The target is a helix-turn-helix protein from Chitinophagaceae: MARKAKQKVVIQTISDKEIDAIHLAIGKMLKERREALNATIDDFAYQVNISRSGLIRIEKGQDLTLRSLLKVVRGLGTTPEELFSAIPHKSSK

The starting design is a 67-residue minibinder with two helices: SIWKAWVRYFKEEAEEEFEEMEEELERARRRRRRRRRWRDIEDMRRDAEDYARFIAILQALLEEDDE

Backbone model:
């Protein structure tokens, strides 16, 4: 079954390239916030119950899912609302 | 807008994850397995509540008006 092969593309108005760009920006912001807490990848991954390699991928904008994002948000001590408001999308660039 | 298109895309993904989580939780409760799984069920319930909150936030972003 190829459900994860973009079965939703029928109603999607955004390209894969655009999705990747937004995911990259989110991952960069997550990494910057982790670093602002002075947390190493090892310590943070352990704290939020994500593998080291998994956290590295998330911070590169890869494997962003609701589950992984929720774990990282919990570790950062913030909320999904605050996180989304911080994503630089209002600059329209 | 690209942002709203992404929010719509991610919300649909999140809704699928939420449905899978709820089905798994229902199966876990229905099986009435040994108590060793109680902590897992509570974690899943908490996750489901957070999933629902996330989805509500994403929906609010889509309803954010341009007027």
């Amino acid at each position: 079954m190829a459900r994860k092969a973009k079965q939703k593309v029928v109603i999607q108005t955004i390209s894969d390239k655009e999705i990747d760009a937004i995911h990259l920006a989110i991952g960069k912001m997550l990494k910057e916030r982790r670093e602002a807490l002075n947390a190493t990848i090892d310590d943070f991954a352990y704290q939020v119950n994500i593998s080291r390699s998994g956290l590295i991928r998330i911070e590169k904008g890869q494997d962003l899912t609701l589950r992984s994002l929720l774990k990282v948000v919990r570790g950062l001590g913030t909320t999904p609302e605050e996180l989304f408001s911080a994503i630089p999308h209002k600059s329209s660039k | 807008s690209i942002w709203k298109a992404w929010v719509r895309y991610f919300k649909e993904e999140a809704e699928e994850e939420f449905e899978e989580m709820e089905e798994e939780l229902e199966r876990a409760r229905r099986r009435r397995r040994r108590r060793r799984r109680w902590r897992d069920i509570e974690d899943m319930r908490r996750d489901a509540e957070d999933y629902a909150r996330f989805i509500a936030i994403l929906q609010a972003l889509l309803e954010e008006d341009d007027e």

The site is a hydrophobic surface formed by target I19, I22, I26, L66, L69, L70, P80 and F84, bordered by charged residues such as K8, R67, R74 and E81. The binder covers it with W3, W6, Y9 and F10 from its first helix and Y51, F54, I57, L58 and L61 from its second. Every structure and outcome here is a computed prediction, not a laboratory measurement. Each design is built on the best design so far, and its swaps are kept only if it improves on that design.

The first design swaps I to N at position 2 and E to L at position 17, and is predicted to bind far less tightly than the start. Binder I2 originally rests against target E18, while binder E17 hydrogen-bonds to the backbone of target L66. A leucine side chain cannot make that bond, but the variant cannot be placed reliably, so the cause is uncertain.

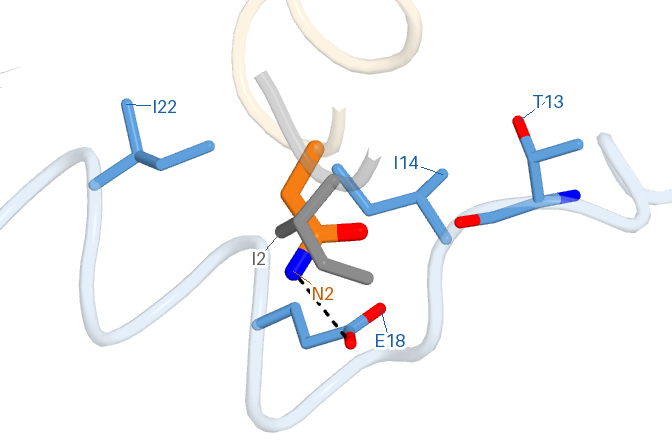
I to N at position 2 near target I14, E18 and I22, with the old side chain gray, the new one orange and target residues blue. In every panel, a dashed line is a polar contact in that particular model; the text goes by what most predictions agree on, which may be fewer bonds.

Swapping Y to W at position 9, R to A at position 39 and D to E at position 47 weakens the modelled interface. Binder W9 keeps target I19 and adds H23, and position 39 makes no steady contact. The longer acid at 47 moves its salt bridge from target R74 to R67, and binder E17 loses its hold on target L66. That rearrangement may outweigh the added contact.

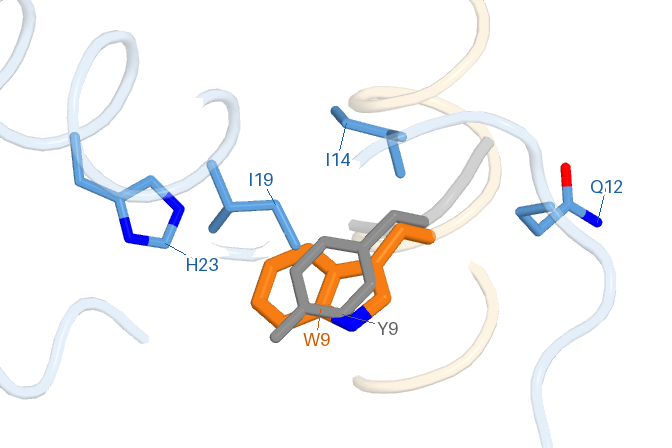
Y to W at position 9, beside target I14, I19 and H23.

Carrying W to F at position 3, V to L at position 7, M to H at position 21 and D to R at position 43, the predicted complex appears more stable, and this becomes the best design so far. Binder F3 keeps target I87 and H89 but gives up F84. Binder H21 grazes target R67, while L7 and R43 of the binder find no steady partner. These contacts do not explain the gain.

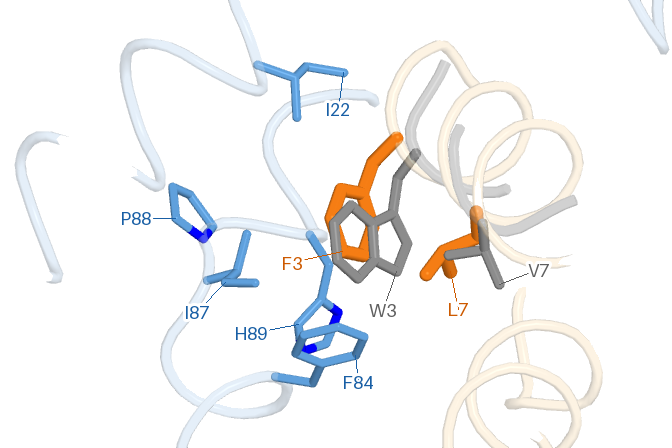
W to F at position 3 and V to L at position 7, near target F84, I87 and H89.

The variant with F to Y at position 10, E to L at position 13 and E to D at position 16 is expected to associate far less readily. Binder Y10 stays against target L69, loses T65 and hydrogen-bonds to the backbone of L64. The other swaps remove faint contacts with target K8 and K6. Burying a hydroxyl may cost more than the new bond repays, though that swap is not tested alone.

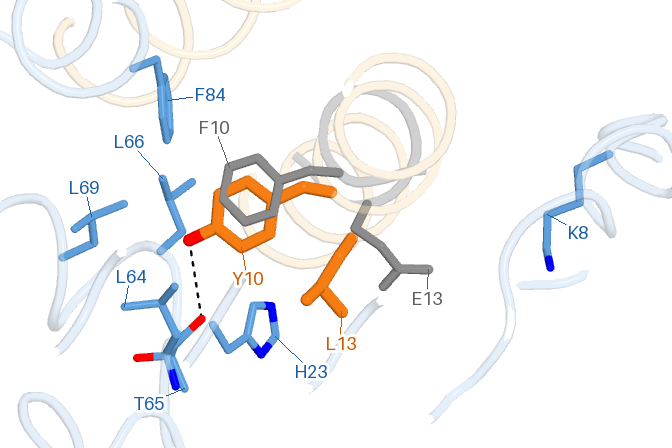
F to Y at position 10 and E to L at position 13, with target K8, L64, T65 and L69.

With Y to D at position 9, E to D at position 17 and I to E at position 57, the binder is predicted to grip worse. Binder D9 loses target I19, and binder D17, apparently too short, no longer bonds to the backbone of target L66 and R67. Binder E57 keeps target P80 but leaves E81, plausibly through charge repulsion.

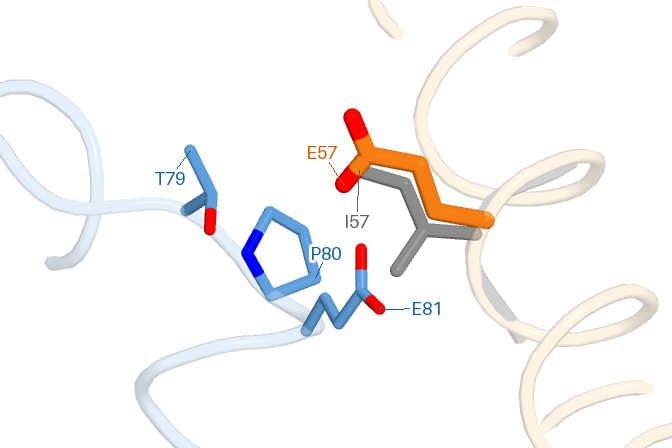
I to E at position 57 near target P80 and E81, with the old binder laid onto the new pose.

Swapping L to Y at position 58 and L to M at position 61 greatly hinders predicted binding. Both leucines lie against target F84, and neither replacement holds a steady contact. The binder shifts, its F3 moving from target I87 and H89 to P80, E81 and F84. Tyrosine may be too bulky or polar for this spot.

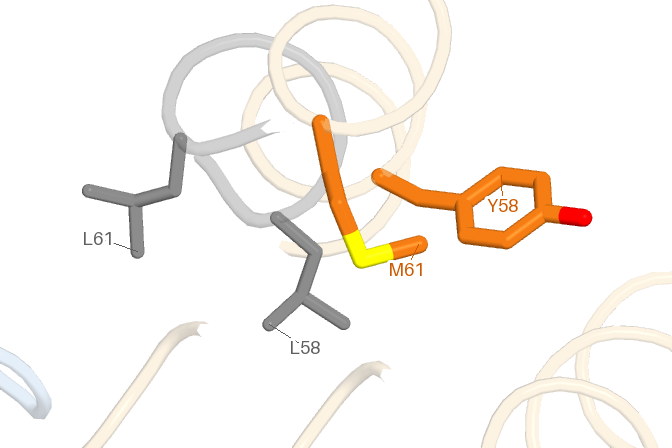
L to Y at position 58 and L to M at position 61, with the old binder laid onto the new pose.

The design with E to W at position 13 and F to Y at position 54 is predicted to bind far less tightly, and has no dependable placement. Binder E13 only brushes target K8, whereas binder F54 nestles among target L66, L69, L70, P80 and F84. Such a greasy pocket probably has little use for a hydroxyl, although the tryptophan could also contribute.

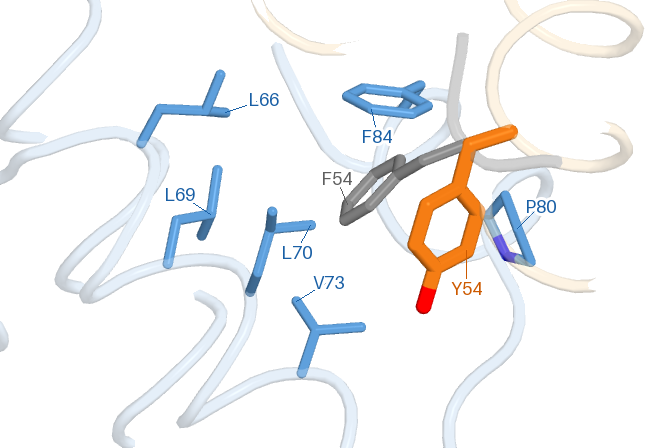
F to Y at position 54, among target L66, L69, L70, P80 and F84.

Swapping E to W at position 17, L to G at position 61 and E to R at position 64 severely weakens the modelled interface, leaving its geometry uncertain. The binder gives up the acid that bonds to the backbone of target L66 and R67, and a leucine that covers target F84. Either loss could matter, while binder E64 has no steady contact to lose.

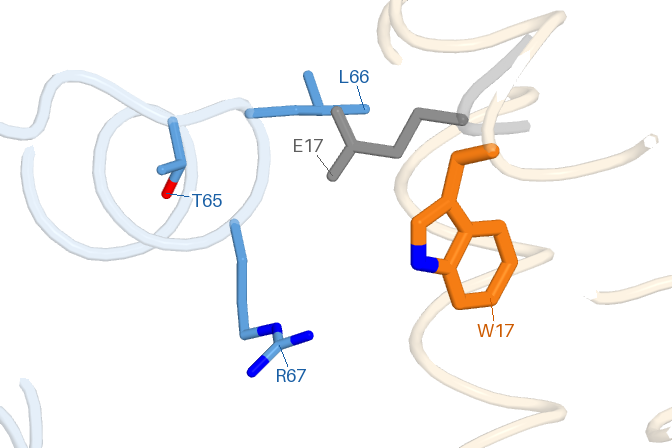
E to W at position 17, beside target T65, L66 and R67.

Carrying A to D at position 5 and Y to W at position 9, the predicted complex appears about as stable as the best design so far, so neither swap is kept. Binder D5 adds a hydrogen bond to target T13, and binder W9 reaches target I14 and H23 as well as I19. Extra contacts do not automatically make a better design.

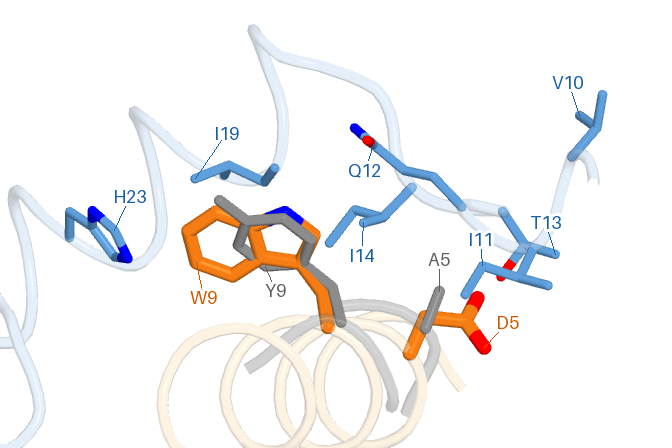
A to D at position 5 and Y to W at position 9, near target T13, I14, I19 and H23.

The variant with A to D at position 5, A to G at position 14 and L to M at position 58 is expected to associate more readily, and all three swaps carry forward. Binder D5 touches target T13 as well as I14. Binder G14 nearly lets go of target L66, but binder M58 and F10 now reach it, and binder L7 joins M58 on target F84. Closer hydrophobic packing may explain the gain, though no swap is isolated.

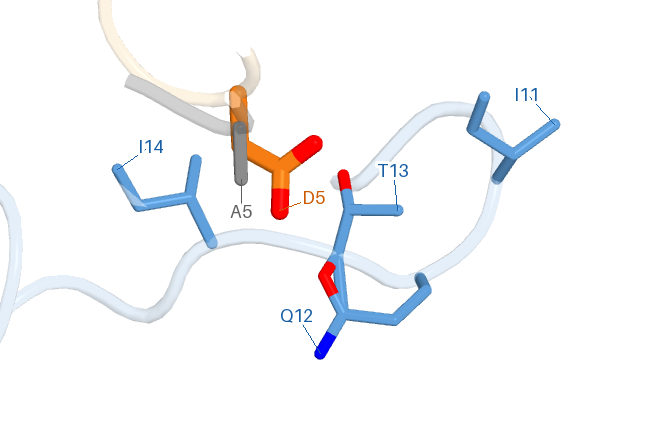
A to D at position 5, beside target T13 and I14.

With W to N at position 6 and L to Y at position 61, the binder is predicted to grip far worse, with no clear docking arrangement. Binder W6 spans target I22, H23, I26, F84 and I87 and hydrogen-bonds to H23. Asparagine is probably too small to replace it, and tyrosine at 61 may also disturb the packing on target F84.

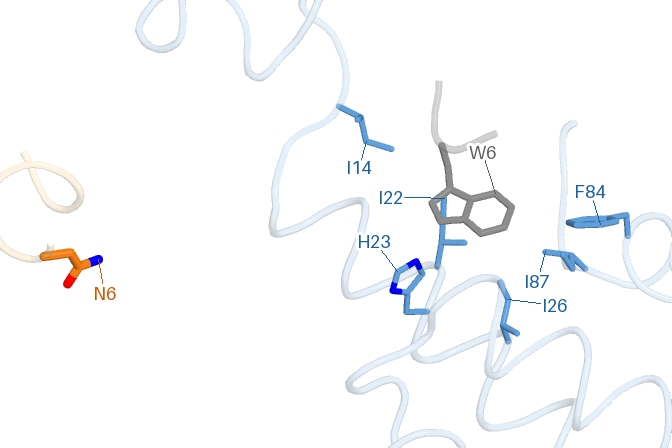
W to N at position 6 near target I22, H23, I26 and F84, with the variant laid onto the earlier design's pose.

Swapping Y to F at position 51 and I to V at position 57 helps predicted binding, giving a new best design so far. Binder F51 retains target L66, R67 and L70 without the hydroxyl. Binder V57 meets target P80, E81 and F84, where isoleucine meets only E81 in the preceding best. Binder H21 and E24 also gain a hydrogen bond and a salt bridge, respectively, to target R67. Together, the smaller side chains may let the helices settle closer.

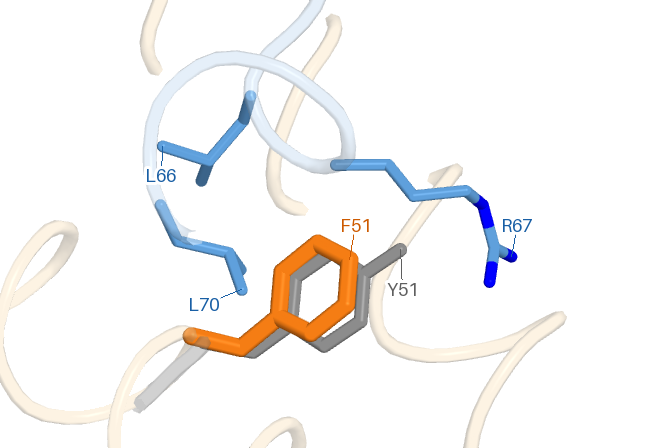
Y to F at position 51, against target L66, R67 and L70.

The design with I to A at position 2, E to A at position 12 and A to G at position 28 is predicted to bind less tightly. Binder A2 only skims target E18 and its neighbors, and binder A12 loses a salt bridge to target K8. Position 28 makes no steady contact, but glycine may loosen the helix.

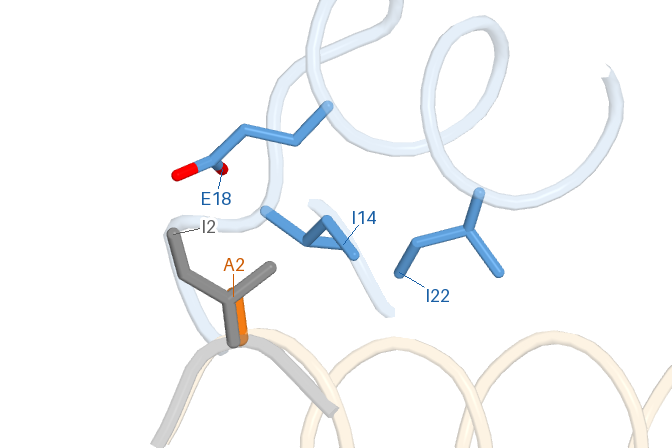
I to A at position 2, near target I14, E18 and I22.

Swapping E to D at position 20 and D to E at position 47 sharply weakens the modelled interface, and no trustworthy arrangement emerges. Binder E20 lightly touches target R67, while binder D47 lies on target L70 and pairs with R74. Both swaps preserve charge, which suggests that side-chain length matters at one or both positions.

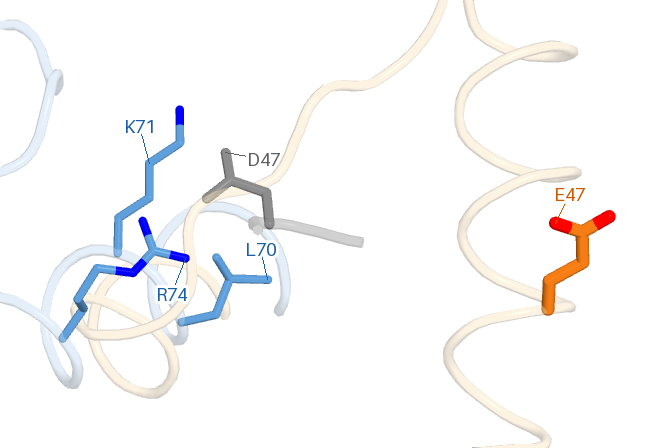
D to E at position 47 near target L70, K71 and R74, with the variant laid onto the earlier design's pose.

Carrying E to Q at position 15, E to D at position 20 and I to F at position 55, the predicted complex appears far less stable, and its structure is unresolved. Binder E15 has no steady partner, but binder I55 touches target L66, where a ring might crowd the packing. Aspartate at 20, a poorer helix former than glutamate and shared with the previous design, is also a suspect.

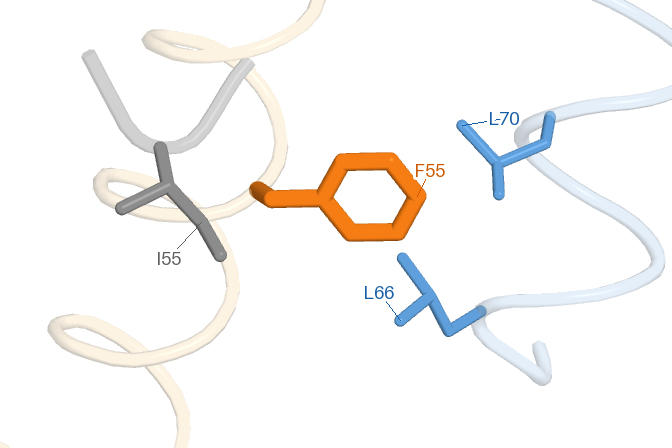
I to F at position 55, beside target L66 and L70.

The variant with L to V at position 7 and E to A at position 19 is expected to associate about as readily as the best design so far, and is not kept. Binder V7 loses the contact with target F84, which therefore seems dispensable. Binder position 19 makes no steady contact either way.

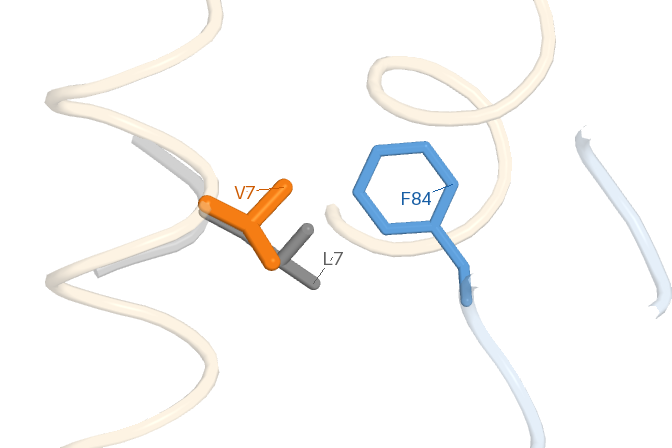
L to V at position 7, near target F84.

With F to W at position 3 and E to D at position 16, the binder is predicted to grip far worse and cannot be positioned with confidence. Binder F3 lies against target I87 and K90, and binder E16 just reaches target K8. The starting design accommodates W3, and D16 appears in another large setback, so bulk at position 3 need not be the cause.

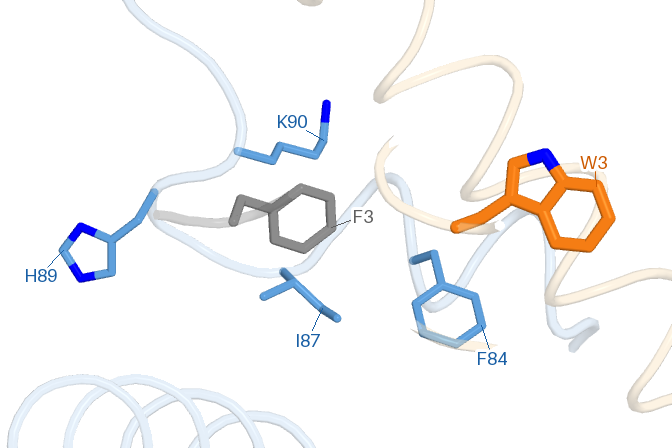
F to W at position 3 near target I87, H89 and K90, with the variant laid onto the earlier design's pose.

The best design overall is the one that adds F51 and V57 to the earlier F3, D5, L7, G14, H21, R43 and M58, and it is predicted to bind far better than the start: SIFKDWLRYFKEEGEEEFEEHEEELERARRRRRRRRRWRDIERMRRDAEDFARFIAVMQALLEEDDE

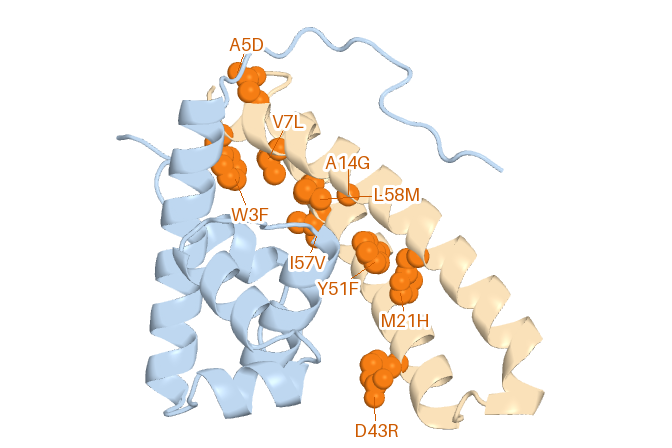
The whole final complex, with the target pale blue, the binder pale orange and side chains that differ from the start as orange spheres.

Against this target, the predictions favor an aromatic core: binder W6 across target I22, H23, I26 and F84, and binder F10, F51 and F54 around target L66, L69 and L70. They favor nonaromatic hydrophobic residues over target F84, namely binder V57, M58 and L61, with binder I2, F3 and Y9 covering the edges. At the polar rim, they favor binder E17 on the backbone of target L66 and R67, binder D47 and D50 at target R74, binder H21 and E24 at target R67, and binder E12 at target K8.

Because the swaps come in groups, the warnings are inferences. The predictions disfavor designs that add hydroxyls at binder positions 10 or 54, shrink W6, put rings at 55, 58 or 61, replace E17, or change the length of the acids at 16, 20 or 47.